Redesigning a minibinder against a DUF2226 protein from Syntrophoarchaeum

The target was a DUF2226 domain-containing protein from Syntrophoarchaeum, represented by this sequence: MEIDAYRMAGGKLLLTIGRLNIELEEEYANELRKQLEMTEWLEGLLELDEERLDDFREDMLVLITTESEIEMAPREKGLATQFMKGEYTKATLKNILELGMRADIDATRRIVSKYLS

The starting design was a 63-residue minibinder: NDSPIVRFSFDGKVILELPPSEEDIADDMLNNLFDRLRDADDKEDMIEVAESFVEDIRDYVNQ

Here is the predicted structure of the unmutated complex.
């Protein structure tokens, strides 16, 4: 089965989730594309050893703490705290990716590609 | 004549196009799909979400 996103002409995206295809304006597509990317990234990050995850944590910490003011709900703060303590679960990794993308999506992509390439 | 704001296809066949005049419906459908995809645990769950969403589209079309 295939999950993919393809940029089309005219500011549109084609999103594929299995046998479902969605063609939509890029503005609507960007949030869905972010979710599809994050799912791929999570699978890869969960396979890293602790040493590499510690390095990833330091990069993400720098991004999150030195970029714009990010408002966090209580759950987001709790998960971020767990992540900073070295608790690497699907929930803590998903949370930190969402926070990173909120701060600077291009920087988040660069950090993730450093560890998943 | 107006291009649809979203086009849904399944197995290469268009199953629903929503024009700009139906933006509220398109927003509701996409937000619902997004919320379900956000909660999915892995790719297989996302595929199951997509399959269920296709059934929701079919129900909408057939009412």
């Amino acid at each position: 089965m295939e999950i993919d996103a393809y940029r089309m002409a005219g500011g549109k995206l084609l999103l594929t989730i299995g046998r479902l295809n969605i063609e939509l304006e890029e503005e609507y597509a960007n949030e869905l594309r972010k979710q599809l990317e994050m799912t791929e990234w999570l699978e890869g990050l969960l396979e890293l050893d602790e040493e590499r995850l510690d390095d990833f944590r330091e990069d993400m910490l720098v991004l999150i703490t030195t970029e714009s003011e990010i408002e966090m709900a209580p759950r987001e703060k709790g998960l971020a705290t767990q992540f900073m303590k070295g608790e690497y679960t699907k929930a803590t990794l998903k949370n930190i990716l969402e926070l990173g993308m909120r701060a600077d999506i291009d920087a988040t992509r660069r950090i993730v590609s450093k560890y998943l390439s | 004549n107006d291009s649809p704001i979203v086009r849904f296809s399944f197995d290469g066949k268009v199953i629903l196009e929503l024009p700009p005049s139906e933006e509220d419906i398109a927003d509701d459908m996409l937000n619902n799909l997004f919320d379900r995809l956000r909660d999915a645990d892995d790719k297989e769950d996302m595929i199951e979400v997509a399959e269920s969403f296709v059934e929701d589209i079919r129900d909408y079309v057939n009412q």

The site combined a target strand with neighboring helices. The binder's first strand and the following loop made backbone hydrogen bonds to target R19, N21 and E23. Its first helix lay against target L24, Y28 and L32, and its second against target I3, I17, L20 and L36. All structures and binding outcomes here were computed, not measured. Each step changed the binder and was compared with the baseline, the best design up to that point.

The first step combined E23M, F34M and M46L, which together were predicted to disfavor binding strongly. In the binder's first helix, E23 had hydrogen-bonded to target Y28, and F34 had rested on target E31 and L32. In the second helix, M46 had touched target I3, L36 and T39. The variant could not be placed reliably on the target, and the loss could not be assigned to one change. The starting design remained the baseline.

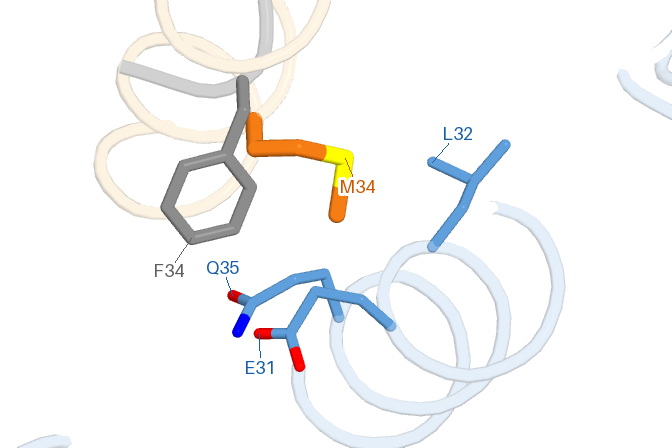
Binder change F34M beside target E31, L32 and Q35, with the old side chain gray, the new one orange and target residues blue. These views use one predicted model apiece and draw its polar contacts as dashes; the text goes by what most predictions agree on, which may be fewer bonds.

With F10Y, the predicted association of binder and target improved. This first-strand phenylalanine had leaned against target R19. Tyrosine, the same ring with a hydroxyl, kept that contact and added a hydrogen bond to the arginine, a plausible source of the gain. The binder also shifted, so that its I5 paired with the backbone of target E25, while its R38 left target Q35 and K94. F10Y was carried forward.

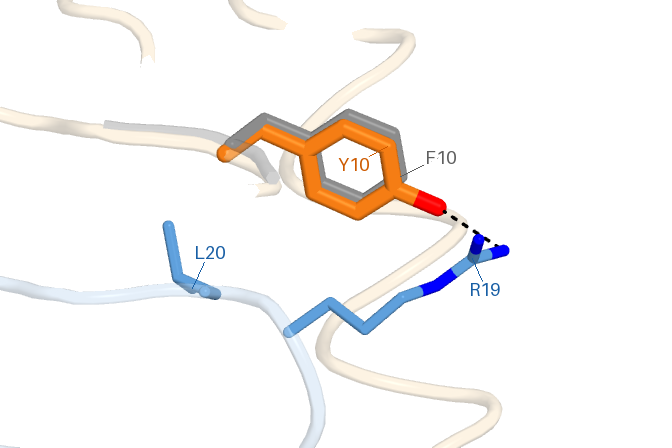
Binder change F10Y near target R19 and L20, with the old binder laid onto the new pose.

With R7S, Y10E and E23M in place, the target was predicted to be engaged far less well than by the baseline. The changes removed the salt bridge from binder R7 to target E23, took the ring away from target R19 and replaced a glutamate that touched target Y28. No dependable arrangement of the complex emerged. Any of the three could have contributed, and all were dropped.

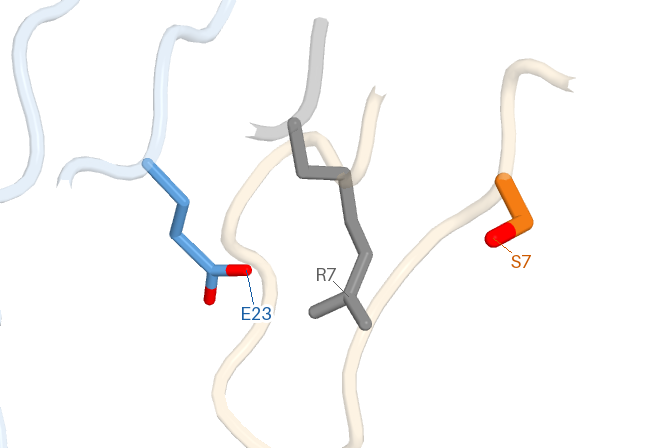
Binder change R7S near target E23, with the variant laid onto the earlier design's pose.

Relative to the baseline, S9E, P19T and F34L left predicted complex formation about the same. Binder E9 kept the backbone bond to target N21 but brought a negative charge near target E23. Loop position 19 had no lasting contact in either form. As the binder shifted, position 34 traded target I3, L15 and L36 for E31 and Q35, keeping target L32. None of the changes was adopted.

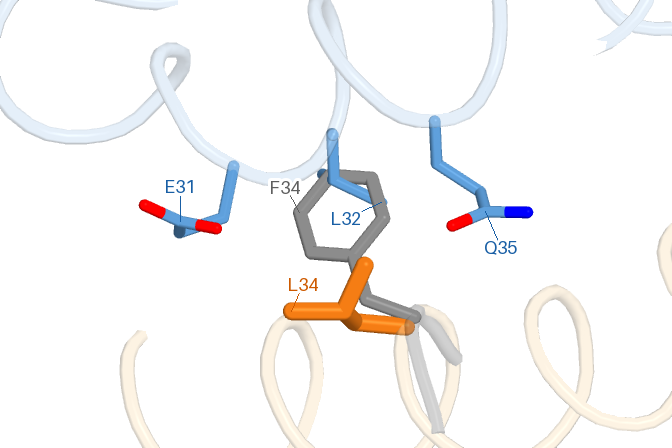
Binder change F34L near target E31, L32 and Q35, with the old binder laid onto the new pose.

The P4Q, R7P and F34H substitutions sharply reduced predicted affinity, leaving the binder's placement uncertain. Binder P4 had only grazed target E25, but R7 sat within the paired strand, where proline would offer neither a positive charge nor a backbone amide hydrogen. Histidine at 34 put a more polar ring where phenylalanine had met hydrophobic target residues. Either effect could have mattered, and the baseline stood.

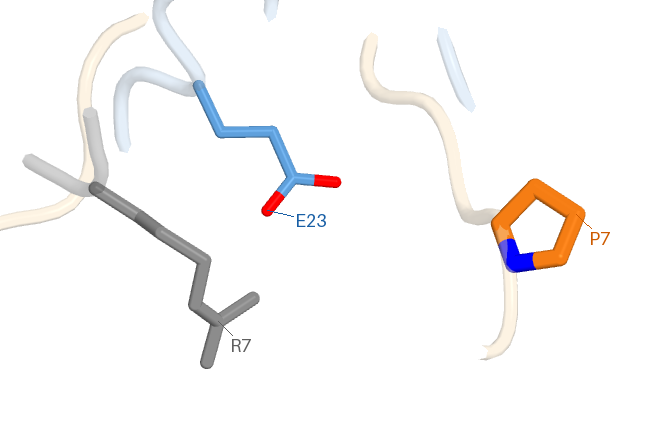
Binder change R7P near target E23, with the variant laid onto the earlier design's pose.

The S9E variant was assessed next, and its computed binding was weaker than the baseline's. The backbone bond to target N21 survived, but the new carboxylate again lay near target E23, and the binder moved. Repulsion between the acids was a reasonable explanation, although the same approach had carried no net cost alongside P19T and F34L. Serine was retained.

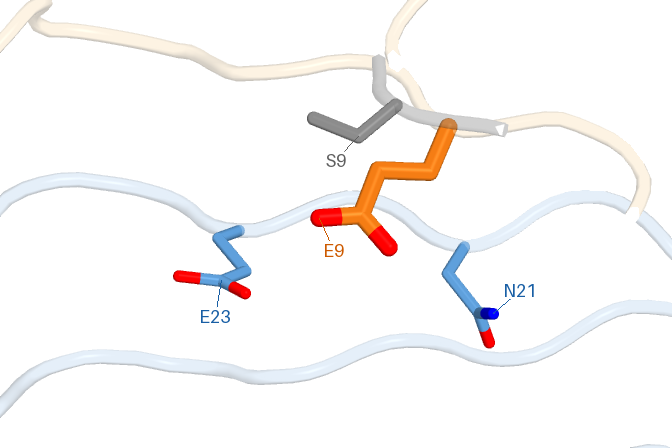
Binder change S9E beside target N21 and E23.

Taken together, F8L, L37V and M46S were predicted to be roughly neutral for binding. Leucine at strand position 8 still covered target I22. Binder V37 kept target I3 and exchanged target I17 for M1, while S46 retained only target E2 from methionine's contacts with M1, E2 and I3. Binder L33 now reached target I17, perhaps offsetting the smaller side chains. The baseline was unchanged.

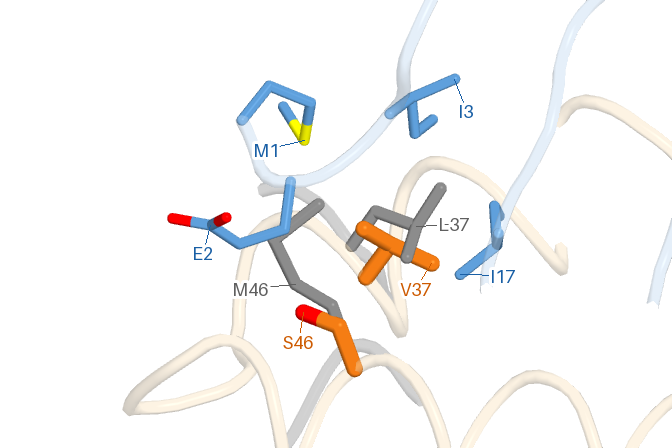
Binder changes L37V and M46S near target M1, E2, I3 and I17.

With F34L alone, the modelled association seemed to hold. Leucine again settled against target E31, L32 and Q35. In the shifted complex, binder L30 reached target L24 and binder L33 reached target L32, but binder I5 lost its backbone bond to target E25. An aromatic ring therefore seemed unnecessary at 34, although the change earned no place in the baseline.

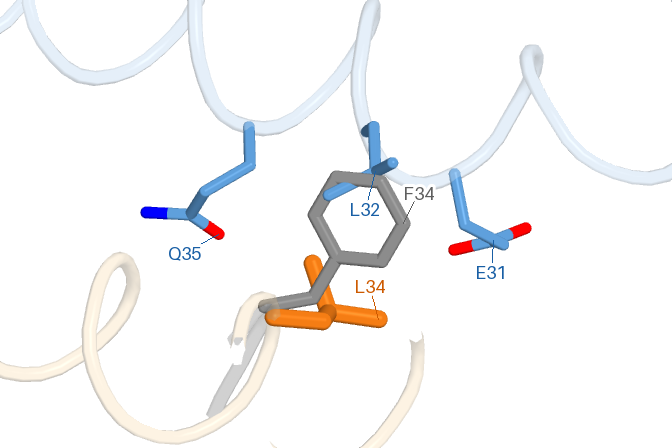
Binder change F34L beside target E31, L32 and Q35, with the old binder laid onto the new pose.

With R7L in place, predicted engagement of the target was far poorer than the baseline's, and no trustworthy complex was obtained. Binder R7 had held target E23 through a backbone hydrogen bond, side-chain packing and a salt bridge. Leucine could in principle supply the first two, which suggested that arginine's charge and reach mattered, despite the like charge of nearby target K12. Arginine stayed.

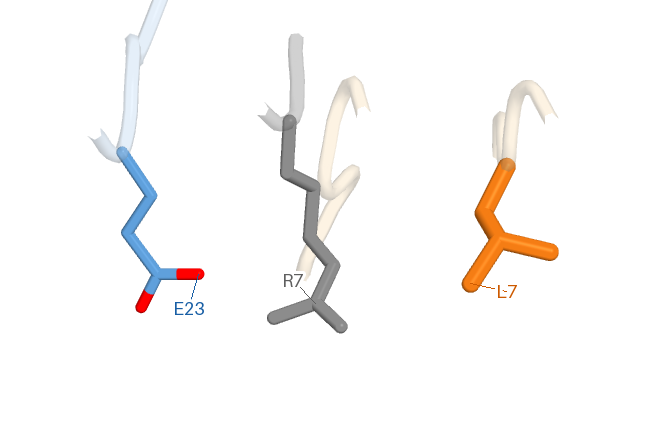
Binder change R7L near target E23, with the variant laid onto the earlier design's pose.

Relative to the baseline, D27K seemed to leave computed complex formation unaffected. This first-helix aspartate had hydrogen-bonded to target Y28, whereas lysine lay against the tyrosine, as its long hydrocarbon stem allows. Binder R38 also regained its hydrogen bond with target K94. Gains and losses apparently balanced, and the baseline stood.

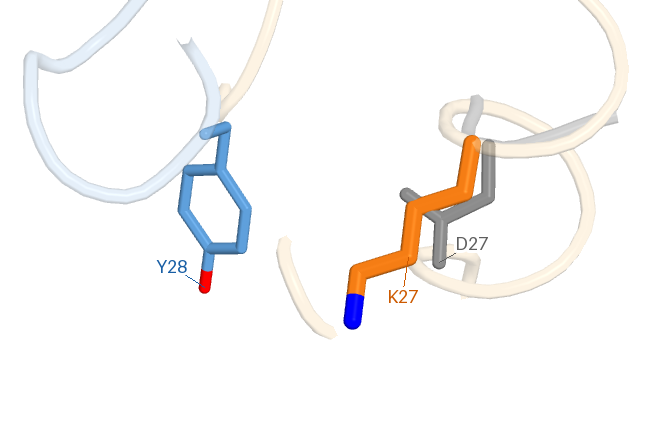
Binder change D27K beside target Y28, with the old binder laid onto the new pose.

The D27K, F34L and D42S substitutions enhanced predicted affinity. Binder K27 lay against target Y28, and L34 against target E31, L32 and Q35, as before. Loop residue D42 had made no stable contact, while serine lightly brushed target T39, E43 and K90 in the shifted complex. Removing an acid near target E43 may have helped. However, D42S was never tried alone, so its effect could not be separated from cooperation between two individually neutral changes. All three joined F10Y in the baseline.

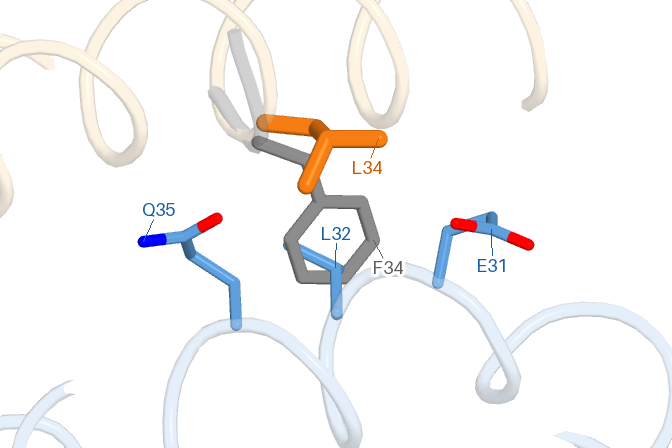
Binder change F34L with target E31, L32 and Q35, the old binder laid onto the new pose.

The variant carrying D41Q, M46L and V54M was assessed next, and its predicted binding was far weaker than the baseline's. Binder D41 had formed a salt bridge from its loop to target K94, which neutral glutamine could not reproduce. In the second helix, M46 had fitted against target I3, L36 and T39, and V54 against target L20. Both replacements were hydrophobic but differently shaped. With no reliable placement to inspect, the cause remained open, and the changes were discarded.

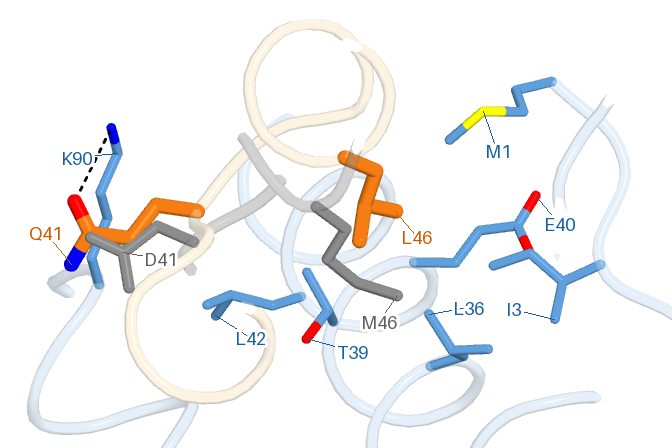
Binder changes M46L and D41Q among target M1, I3, L36, T39, E40, L42 and K90.

Taken together, E23D, K27R and D41T were predicted to disfavor binding. The two conservative helix changes preserved contact with target Y28, and the shorter binder D23 no longer approached the like charge of target E27. Binder T41 touched target L42 and K90 but gave up the salt bridge to target K94. Another, from binder R38 to target E31, also disappeared. Lost charge pairing may have contributed, and the baseline was kept.

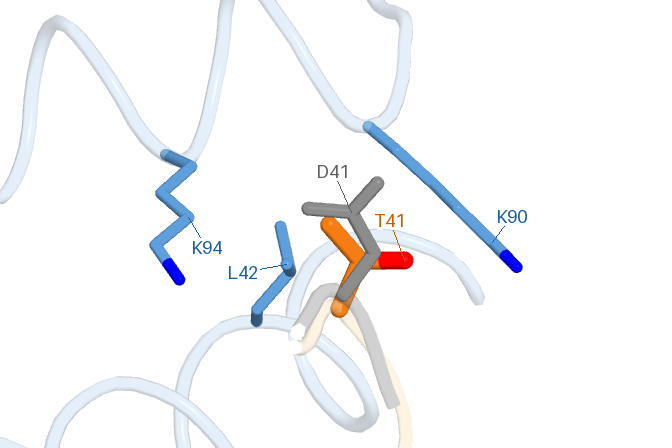
Binder change D41T near target L42, K90 and K94.

With V6A, I47Q and A50L, the modelled association deteriorated greatly. Binder V6 had sat against target L24, which alanine only skimmed. In the second helix, position 47 moved from target G18 to M1, and the larger L50 kept target I17 but exchanged L20 for M1. Binder L37 also lost target I17. Too little bulk on the strand or too much on the helix could have spoiled the fit, and none of the changes was kept.

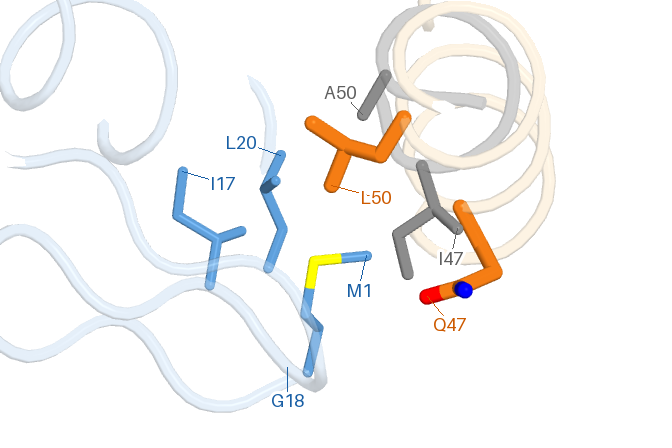
Binder changes A50L and I47Q near target M1, I17, G18 and L20.

With A50W in place, the target was predicted to be engaged far less well than by the baseline. Alanine had nestled against target I17 and L20, and tryptophan additionally reached target M1, I22 and L36. Elsewhere, however, target Y28 lost its contact with binder I5 and its hydrogen bond with binder E23. The large ring probably acted as a wedge, touching more of the target while disturbing the wider fit. The change was rejected.

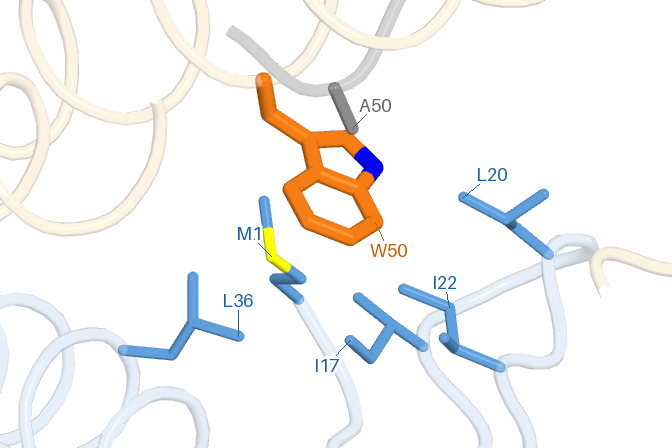
Binder change A50W among target M1, I17, L20, I22 and L36.

Relative to the baseline, Y10D strongly disfavored predicted complex formation, and the binder's position became uncertain. An acid might have seemed a natural partner for target R19, but aspartate lacked the reach and broad face with which tyrosine had met it. Together with the earlier variant containing Y10E, this suggested that the position needed a ring more than an opposite charge. Tyrosine stayed.

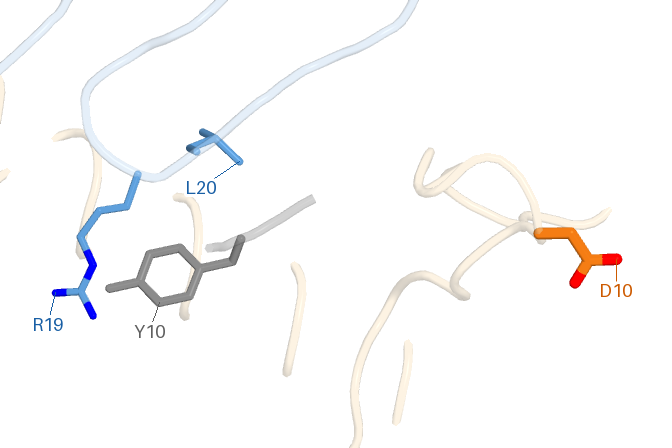
Binder change Y10D near target R19 and L20, with the variant laid onto the earlier design's pose.

The M29F, A50G and R58I substitutions greatly enhanced predicted affinity. Binder positions 29 and 58, in the first and second helices, had no persistent target contact before or after, and G50 only grazed target I17 and L20. Binder L37 gained target L36, and binder D41 settled against target L42 and K90. The bridge from binder R38 to target E31 was lost again, so it appeared dispensable. Glycine may have allowed closer seating, or the new hydrophobic residues may have altered the binder's own packing, but the contacts did not settle this. All three changes were kept.

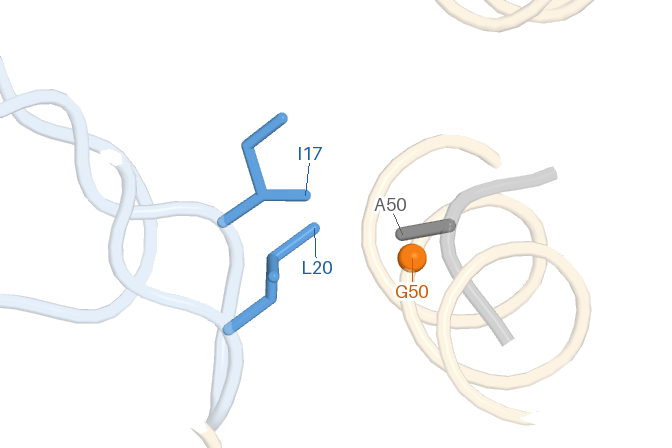
Binder change A50G beside target I17 and L20.

The best design thus carried F10Y, D27K, M29F, F34L, D42S, A50G and R58I, and was predicted to bind far better than the start. Its sequence was: NDSPIVRFSYDGKVILELPPSEEDIAKDFLNNLLDRLRDADSKEDMIEVGESFVEDIIDYVNQ

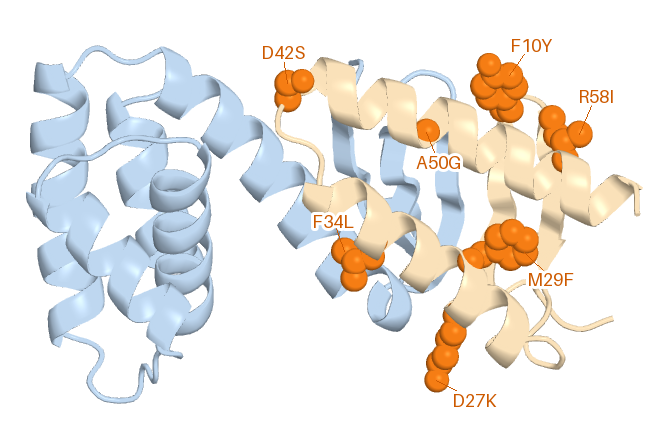
The whole final complex, with the target pale blue, the binder pale orange and side chains that differ from the start as orange spheres.

For this target, the predictions favored a binder whose first strand and adjoining loop paired with the backbone of target R19, N21, E23 and E25. The clearest side-chain preferences there were arginine at binder position 7, opposite target E23, and an aromatic residue at 10, preferably tyrosine, against target R19. Binder D11 added a salt bridge to that arginine, while hydrophobic residues at 6 and 8 covered target L24 and I22.

Beyond the strand, the favored design met target Y28 with binder E23 and K27, and laid leucines 30, 33, 34 and 37 across target L24, L32 and L36. Binder M46 covered target I3, L36 and T39, and binder F53 and V54 covered target L20. Salt bridges joined binder D41 to target K90 and K94, and binder K43 to target E40, with a neutral serine between them at 42. These features belonged to the best model, although most were not tested singly.

The predictions also favored a small residue, alanine or glycine, at binder position 50, facing target I17 and L20. They argued against bulk there, against replacing binder R7, and against an acid at binder position 10 or, less consistently, at 9.